User: The target is microfibril-associated glycoprotein 4-like isoform X1 from Osteoglossocephalai, or possibly one domain of it: MFQTLKFLHVLLLAVTVHSKGLMFQPLDCADIYNDGSKASGVYRIYPAGPNSPRYVYCDMDTDGGKWTVFQRRMDGTVNFYRGWDQYKNGFGHAAGEYWLGLDTIYLLTLKKTYELRVDMEDFDGQKAYAFYASFAISPEVTDPELDGYKLQVTGFKDGGAGENSSTSLEKHLGCIH

The starting design is a 70-residue minibinder: MSEALRRFKEYQAENGPPELPFEVEVEALPFSEEEKEEIRQAYRQVRKLVMAVRPLTPEELEEFRREYGL

Predicted starting complex, target first:
């Protein structure tokens, strides 16, 4: 009797904790923001479901927040001269400089329609941004002669980056190897 | 700006936009290995570059569909 009751209590607690964990599996920083976390910082997201968490930097301040950062360069501590496999899988750490990974970026853009913001600052302290009303990447292909993970953007709006920023973005993402 | 980076920009102005990935283009330059590494470092060392995505609101999605015929 006592052991059965104690087992039932432990089982009920385990189910409750497990259910709550499964119920909150944010896909992106917008889900985190809308759940009540309004501070910029590192958070866990679940773009591929509960068994594949990813750490990302969320910008909750810029232009109303909710931004899921997928590339962050700010101090030169991470080498961005990387191979294809590293660009597929990601590298660096969300607390500093990082690249999220094309596999993860692709999964995000399958599940929601995203706008893209690119913020830049050069060594002269000049700041600019570029904005795209829609952003996605095409599927991965297994044939190395075919272009997988191609950039798909529309609705460019210039925030001081200039018309060449759209071309530079395409080359950056398309030339990741 | 380093002298290697200045020479690289002059090279690009004389030879037109590259058709190859940056790393392939830099490796092919008629520059010393030290100069090539300085160029690689300069292109890695933008002070700040942040790329981020945010889902469209329902209102923004409706505007996007209307504007782009979706």
């Amino acid at each position: 009797m006592f052991q059965t009751l104690k087992f039932l209590h432990v089982l009920l607690l385990a189910v409750t904790v497990h259910s709550k964990g499964l119920m909150f599996q944010p896909l992106d920083c917008a889900d985190i923001y809308n759940d009540g976390s309004k501070a910029s910082g590192v958070y866990r997201i679940y773009p591929a479901g509960p068994n594949s968490p990813r750490y990302v930097y969320c910008d909750m301040d810029t232009d109303g927040g909710k931004w899921t950062v997928f590339q962050r360069r700010m101090d030169g501590t991470v080498n961005f001269y990387r191979g294809w496999d590293q660009y597929k899988n990601g590298f660096g750490h969300a607390a500093g400089e990082y690249w999220l990974g094309l596999d993860t970026i692709y999964l995000l853009t399958l599940k929601k329609t995203y706008e893209l913001r690119v913020d830049m600052e050069d060594f002269d302290g000049q700041k600019a941004y570029a904005f795209y009303a829609s952003f996605a990447i095409s599927p991965e292909v297994t044939d190395p002669e075919l272009d997988g993970y191609k950039l798909q953007v529309t609705g460019f709006k210039d925030g001081g980056a200039g018309e060449n920023s759209s071309t530079s973005l395409e080359k950056h993402l398309g030339c990741i190897h | 700006m380093s002298e290697a980076l200045r020479r690289f920009k002059e090279y690009q102005a004389e030879n037109g936009p590259p058709e190859l990935p940056f790393e392939v283009e830099v490796e092919a330059l008629p520059f010393s290995e030290e100069e090539k590494e300085e160029i690689r470092q300069a292109y890695r060392q933008v002070r700040k570059l942040v790329m981020a995505v945010r889902p469209l609101t329902p209102e923004e999605l409706e505007e996007f569909r209307r504007e782009y015929g979706l």

Where does it sit on the target?

Model: The binder's strand, R47 to P55, forms backbone hydrogen bonds with target residues in the stretches T68 to R73 and E115 to E121. Binder M51 and V53 rest against target F70, while binder R47 forms a salt bridge with target E121, and R54 with target D63 and E115. All structures and binding effects here come from computation, not measurement.

User: Should V53->I go into the affinity-maturation round?

Model: It is optional; predicted binding seems unaffected. Binder V53, on the strand, has a backbone hydrogen bond to target T68 and touches target F70, Y114 and F135. Isoleucine keeps these and also reaches target L108 and L116, so this hydrophobic patch appears to have spare room. The parent sequence, meaning the best design so far, stays as it is.

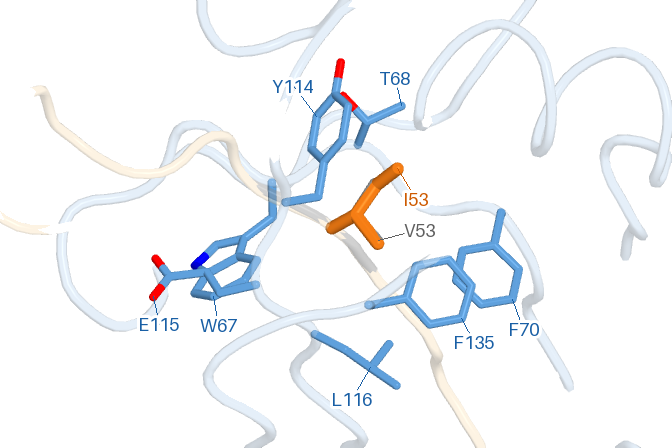
V53->I, with the old side chain gray, the new one orange and target residues blue, including F70, Y114, L116 and F135. Dashes in these pictures mark polar contacts in a single prediction; the text counts only contacts that most of the models share.

User: Can you tell me how binding shifts, if at all, with the Q12->M variant?

Model: It isn't predicted to shift. Position 12 is in the binder's first helix, where neither side chain makes a lasting target contact in this pose. The parent sequence keeps Q12.

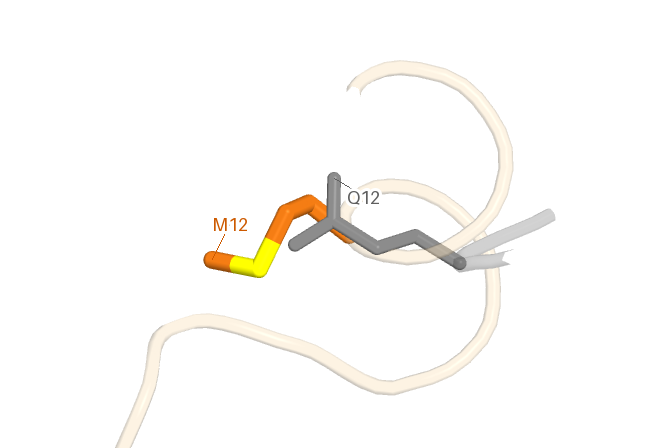
Q12->M, with the old binder overlaid on the new pose and no target residue near enough to draw.

User: In which direction does F64->S push binding?

Model: Nowhere; modelled binding stays about level. Binder F64, in the fourth helix, leans on target S134, and the smaller serine gives that up. The contact seems to contribute little, and the edit is not carried forward.

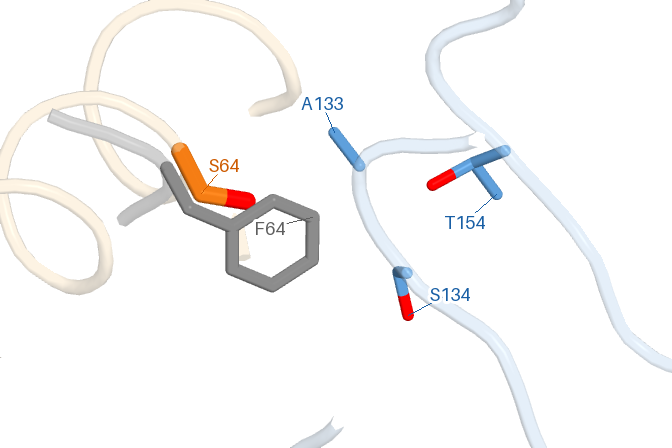
F64->S beside target A133, S134 and T154.

User: Summarise the binding consequence of the variant with K48->F, V53->A, P55->T and E60->R.

Model: Greatly reduced binding is predicted. On the parent's strand, K48 touches target M74 and E121, V53 fills the patch by target F70, and P55 meets target A30, K112 and Y114. Binder E60, in the fourth helix, lies near the like-charged target E115. The variant cannot be placed reliably, so its contacts are unknown. Lost strand packing is a plausible cause, but no single edit can be blamed, and all are dropped.

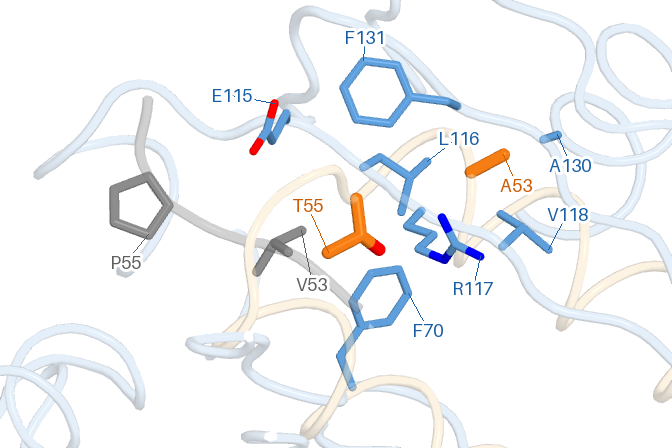
V53->A and P55->T, with the variant overlaid on the earlier pose and target residues including F70, E115, L116 and R117.

User: Should E19->M be carried forward?

Model: Yes; it is predicted to boost binding. Binder E19 is a loop residue with no stable target contact, whereas methionine nestles among target F70, W99, F135 and L151. A flexible nonpolar chain probably suits that hydrophobic cluster better than a carboxylate, which is costly to bury. The pose shifts, and binder M51 leaves target L169 and H172. The first helix also engages: binder K9 forms a salt bridge with target D158, Q12 a backbone hydrogen bond with target Y132, and A13 a contact with target F156. This variant becomes the parent sequence.

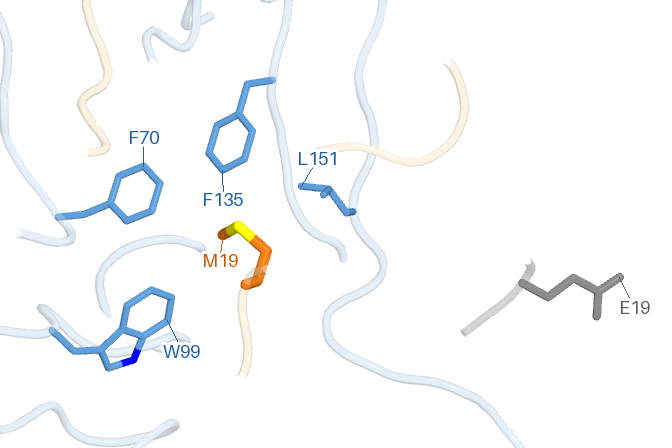
E19->M with target F70, W99, F135 and L151, the old binder overlaid on the new pose.

User: How does binding shift, if at all, with M1->R, L5->K, R44->A and P55->V together?

Model: It shifts downward in the prediction. At the binder's N-terminus, M1 touches target E170 and the helical L5 grazes target G174 and C175; their charged replacements hold no contact. Binder position 44, in the third helix, only brushes target F123 either way. On the strand, V55 keeps target K112 and Y114 but loses A30. The pose moves, trading the contacts of binder K9, Q12 and A13 for others, such as binder P21 with target F80. The edits' effects cannot be separated, and none is kept.

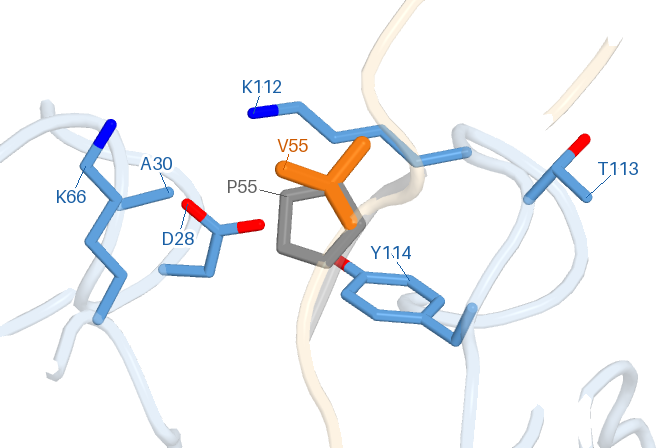
P55->V near target A30, K112, T113 and Y114.

User: Which way do V46->I, K48->E, L49->E and V50->I push binding?

Model: Sharply downward, as computed. In the parent, loop residue V46 touches target I176, and strand residues K48, L49 and V50 lie against target E121, R73 and V69, respectively. No dependable pose emerges for the variant. New acidic side chains near target D119 and E121 might be repelled, but no edit is isolated here. The parent sequence is unchanged.

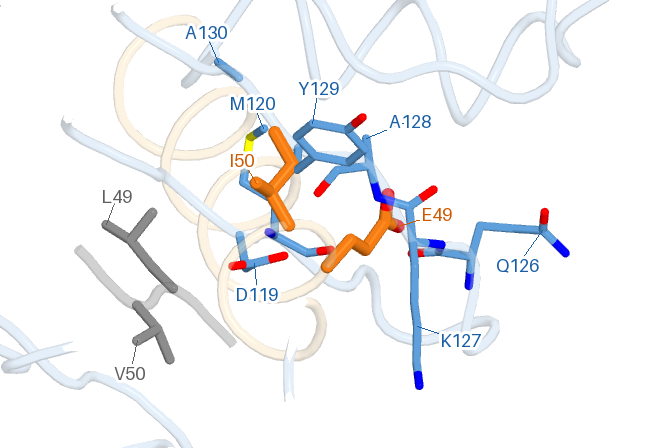
V50->I and L49->E, with the variant overlaid on the earlier pose and target residues including D119, M120 and Y129.

User: Summarise what R47->Q does to binding.

Model: Reduced binding is expected. Binder R47, at the start of the strand, holds target E121 through both a salt bridge and a backbone hydrogen bond, and touches target D122 and F123. Glutamine only skims this area. The pose shifts and binder K9, Q12 and A13 lose their partners. Binder K48 picks up a salt bridge to target E121, apparently without making up the loss, so R47 stays.

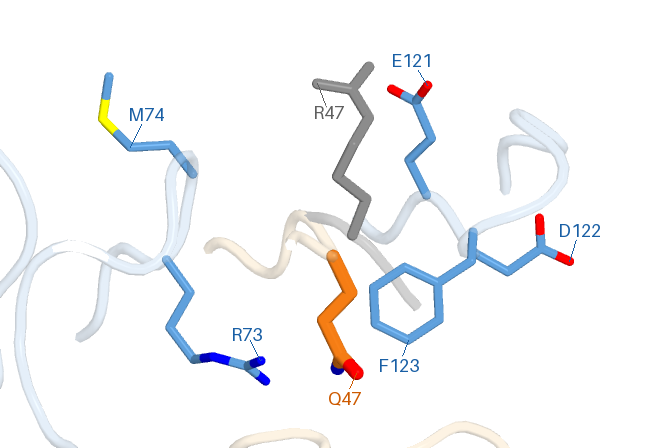
R47->Q near target R73, M74, E121, D122 and F123.

User: With M19 in place, should V53->I be taken forward?

Model: It is optional; computed binding again seems unaffected. Isoleucine adds target L108 and L116 to valine's contacts, while binder R54 loses its packing against target E115. Extra contacts need not mean a better design, and the parent sequence keeps V53.

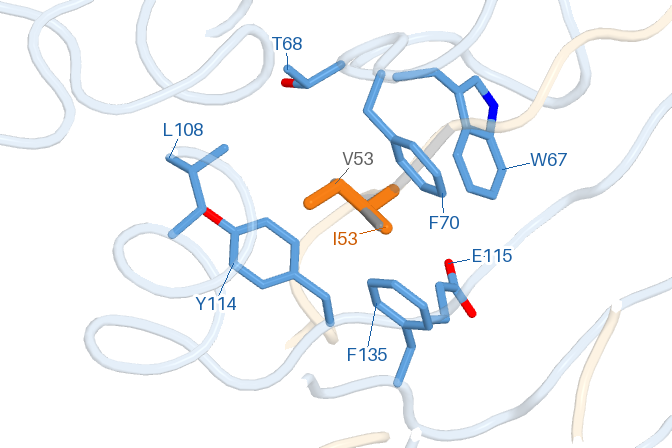
V53->I among target F70, L108, Y114 and F135.

User: Can you say whether binding shifts with M51->I?

Model: It is predicted to shift downward. Both side chains touch target Q71 and V118 from the middle of the strand, and the backbone hydrogen bonds persist, but isoleucine no longer packs against target F70. The shorter, branched chain probably lacks methionine's reach. Although binder V53 gains target L116, the edit is dropped.

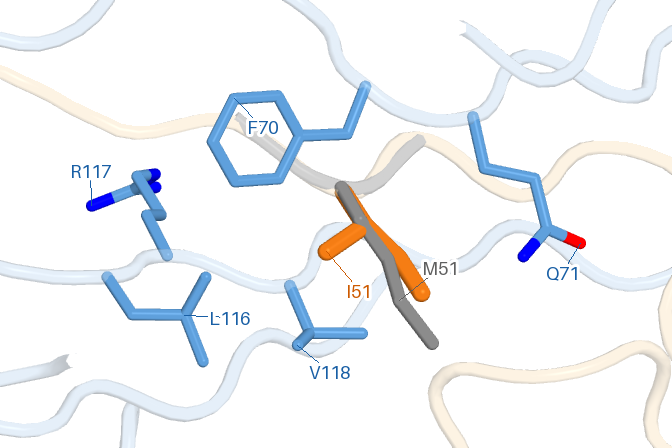
M51->I beside target F70, Q71 and V118.

User: In which direction does F22->W push binding?

Model: Upward, by prediction. Binder F22, in the second helix, has no persistent target contact, and tryptophan only grazes target R73, which hardly explains the gain. The effect may be indirect: binder M19 adds target L102 and I137, and binder Q12 adds target I176. Meanwhile binder Y43 loses its hydrogen bond to target R73, and K48 its contact with target M74. W22 joins M19 in the parent sequence.

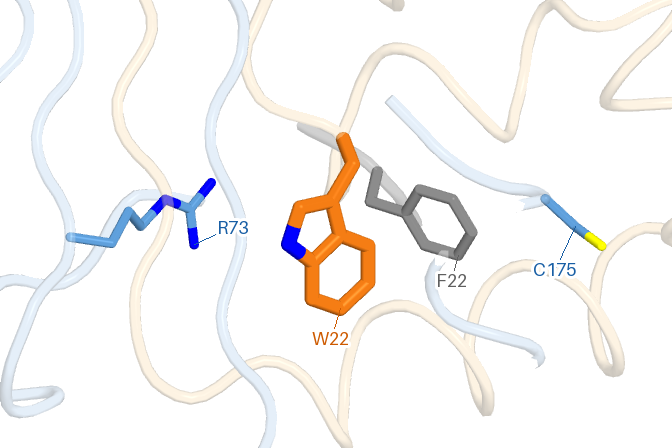
F22->W with target R73 and C175.

User: What is the binding consequence of V24->K?

Model: Much weaker predicted binding. Binder V24, in the second helix, sits against target Y87. Lysine instead touches target Y81 and hydrogen-bonds to the backbone of target R82 and C175. The pose changes, bringing binder L5 and F8 to target F123 and taking binder Q12 from target Y132, I176 and H177. A compact nonpolar residue here may help seat the helices, and V24 is retained.

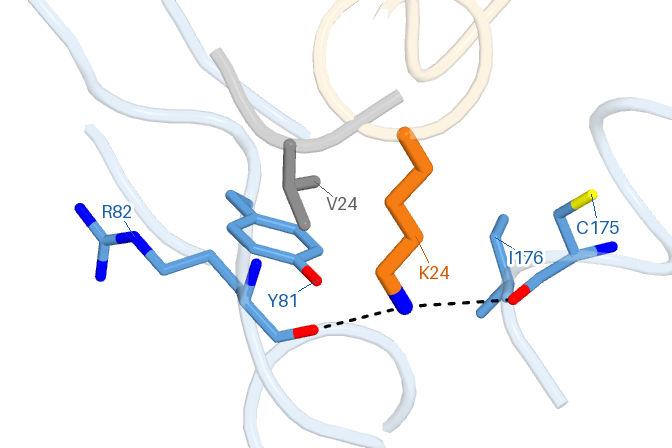
V24->K with target Y81, R82, C175 and I176, the old binder overlaid on the new pose.

User: Should L5->I be adopted?

Model: No; it is predicted to undermine binding severely. Binder L5, in the first helix, rests on target H172 and C175, while isoleucine ends up at target F123 in a shifted pose. Binder Q12 again loses its partners. Branching close to the backbone makes isoleucine less suited to helices, which may contribute, though the contacts don't explain so large an effect. L5 stays.

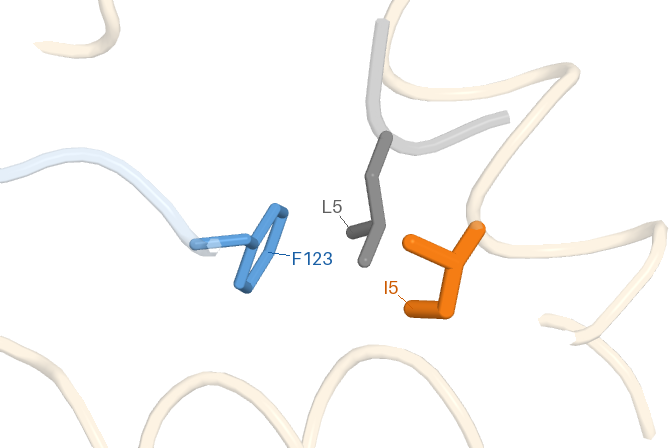
L5->I with target F123, the old binder overlaid on the new pose.

User: How does binding shift, if at all, with R54->Y?

Model: Modelled binding shifts far downward. Binder R54, on the strand, forms salt bridges with target D63 and E115 and hydrogen bonds to the backbone of target D63 and G65. Tyrosine loses these, though it preserves the backbone pairing and still lies against target K66, W67 and E115. The pose also shifts. This acidic site seems to need arginine's charge and hydrogen-bond donors more than bulk, so R54 remains.

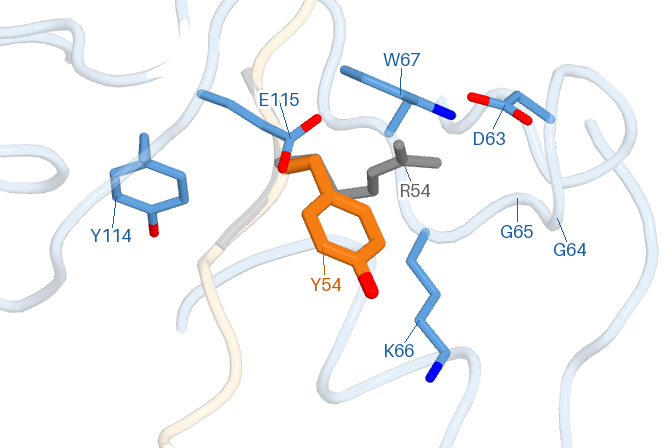
R54->Y near target D63, G65, K66, W67 and E115.

User: In which direction do K9->R, Q12->M, A52->K and L56->M push binding?

Model: Upward, according to the prediction. In the first helix, R9 keeps the salt bridge to target D158 and exchanges target G174 and C175 for F156. Binder M12 keeps the backbone hydrogen bond to target Y132 but releases the target's C-terminal residues. On the strand, K52 retains alanine's contacts with target W67 and V69 and adds salt bridges to target D59 and D119, despite the positive target R117 nearby. In the following loop, M56 still holds target T113 and swaps target E115 for S134. Binder K48 also regains target M74. The new salt bridges are a plausible reason, but no edit can be credited alone. All four enter the parent sequence.

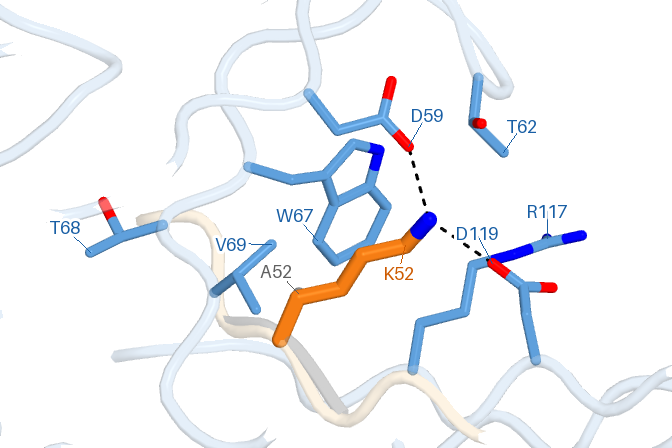
A52->K among target D59, W67, V69, R117 and D119.

User: Which design is best overall?

Model: The one carrying K9->R, Q12->M, E19->M, F22->W, A52->K and L56->M. It is predicted to bind far better than the start, with a confidently modelled interface: MSEALRRFREYMAENGPPMLPWEVEVEALPFSEEEKEEIRQAYRQVRKLVMKVRPMTPEELEEFRREYGL

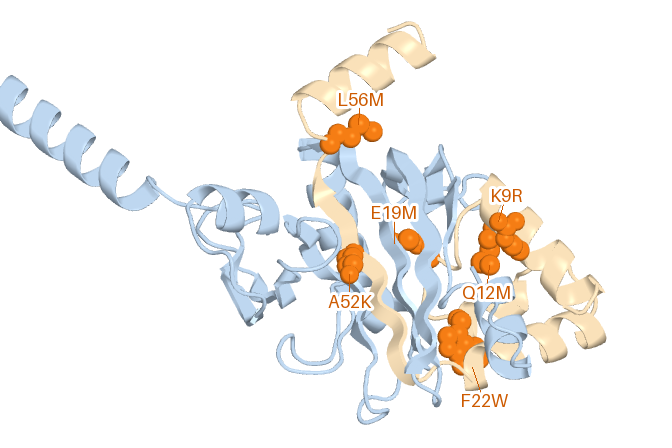
The whole final complex, with the target pale blue, the binder pale orange and side chains that differ from the start as orange spheres.

User: What does this target want from a binder?

Model: The predictions favor a backbone-paired strand with positive side chains facing the target's acids: binder R47 at target E121, R54 at target D63 and E115, and possibly K52 at target D59 and D119. They also favor long, flexible nonpolar residues around target F70, supplied by binder M51 and the loop's M19. Binder position 53 takes valine or isoleucine, and F64 seems dispensable. In the binder's helices, the preferred residues are leucine at 5, tryptophan at 22 and valine at 24.

They argue against replacing the strand's arginines with neutral residues, putting isoleucine at binder position 5 or 51, and having glutamate at 19 or lysine at 24. Changing three strand residues at once also fares poorly in both modelled cases.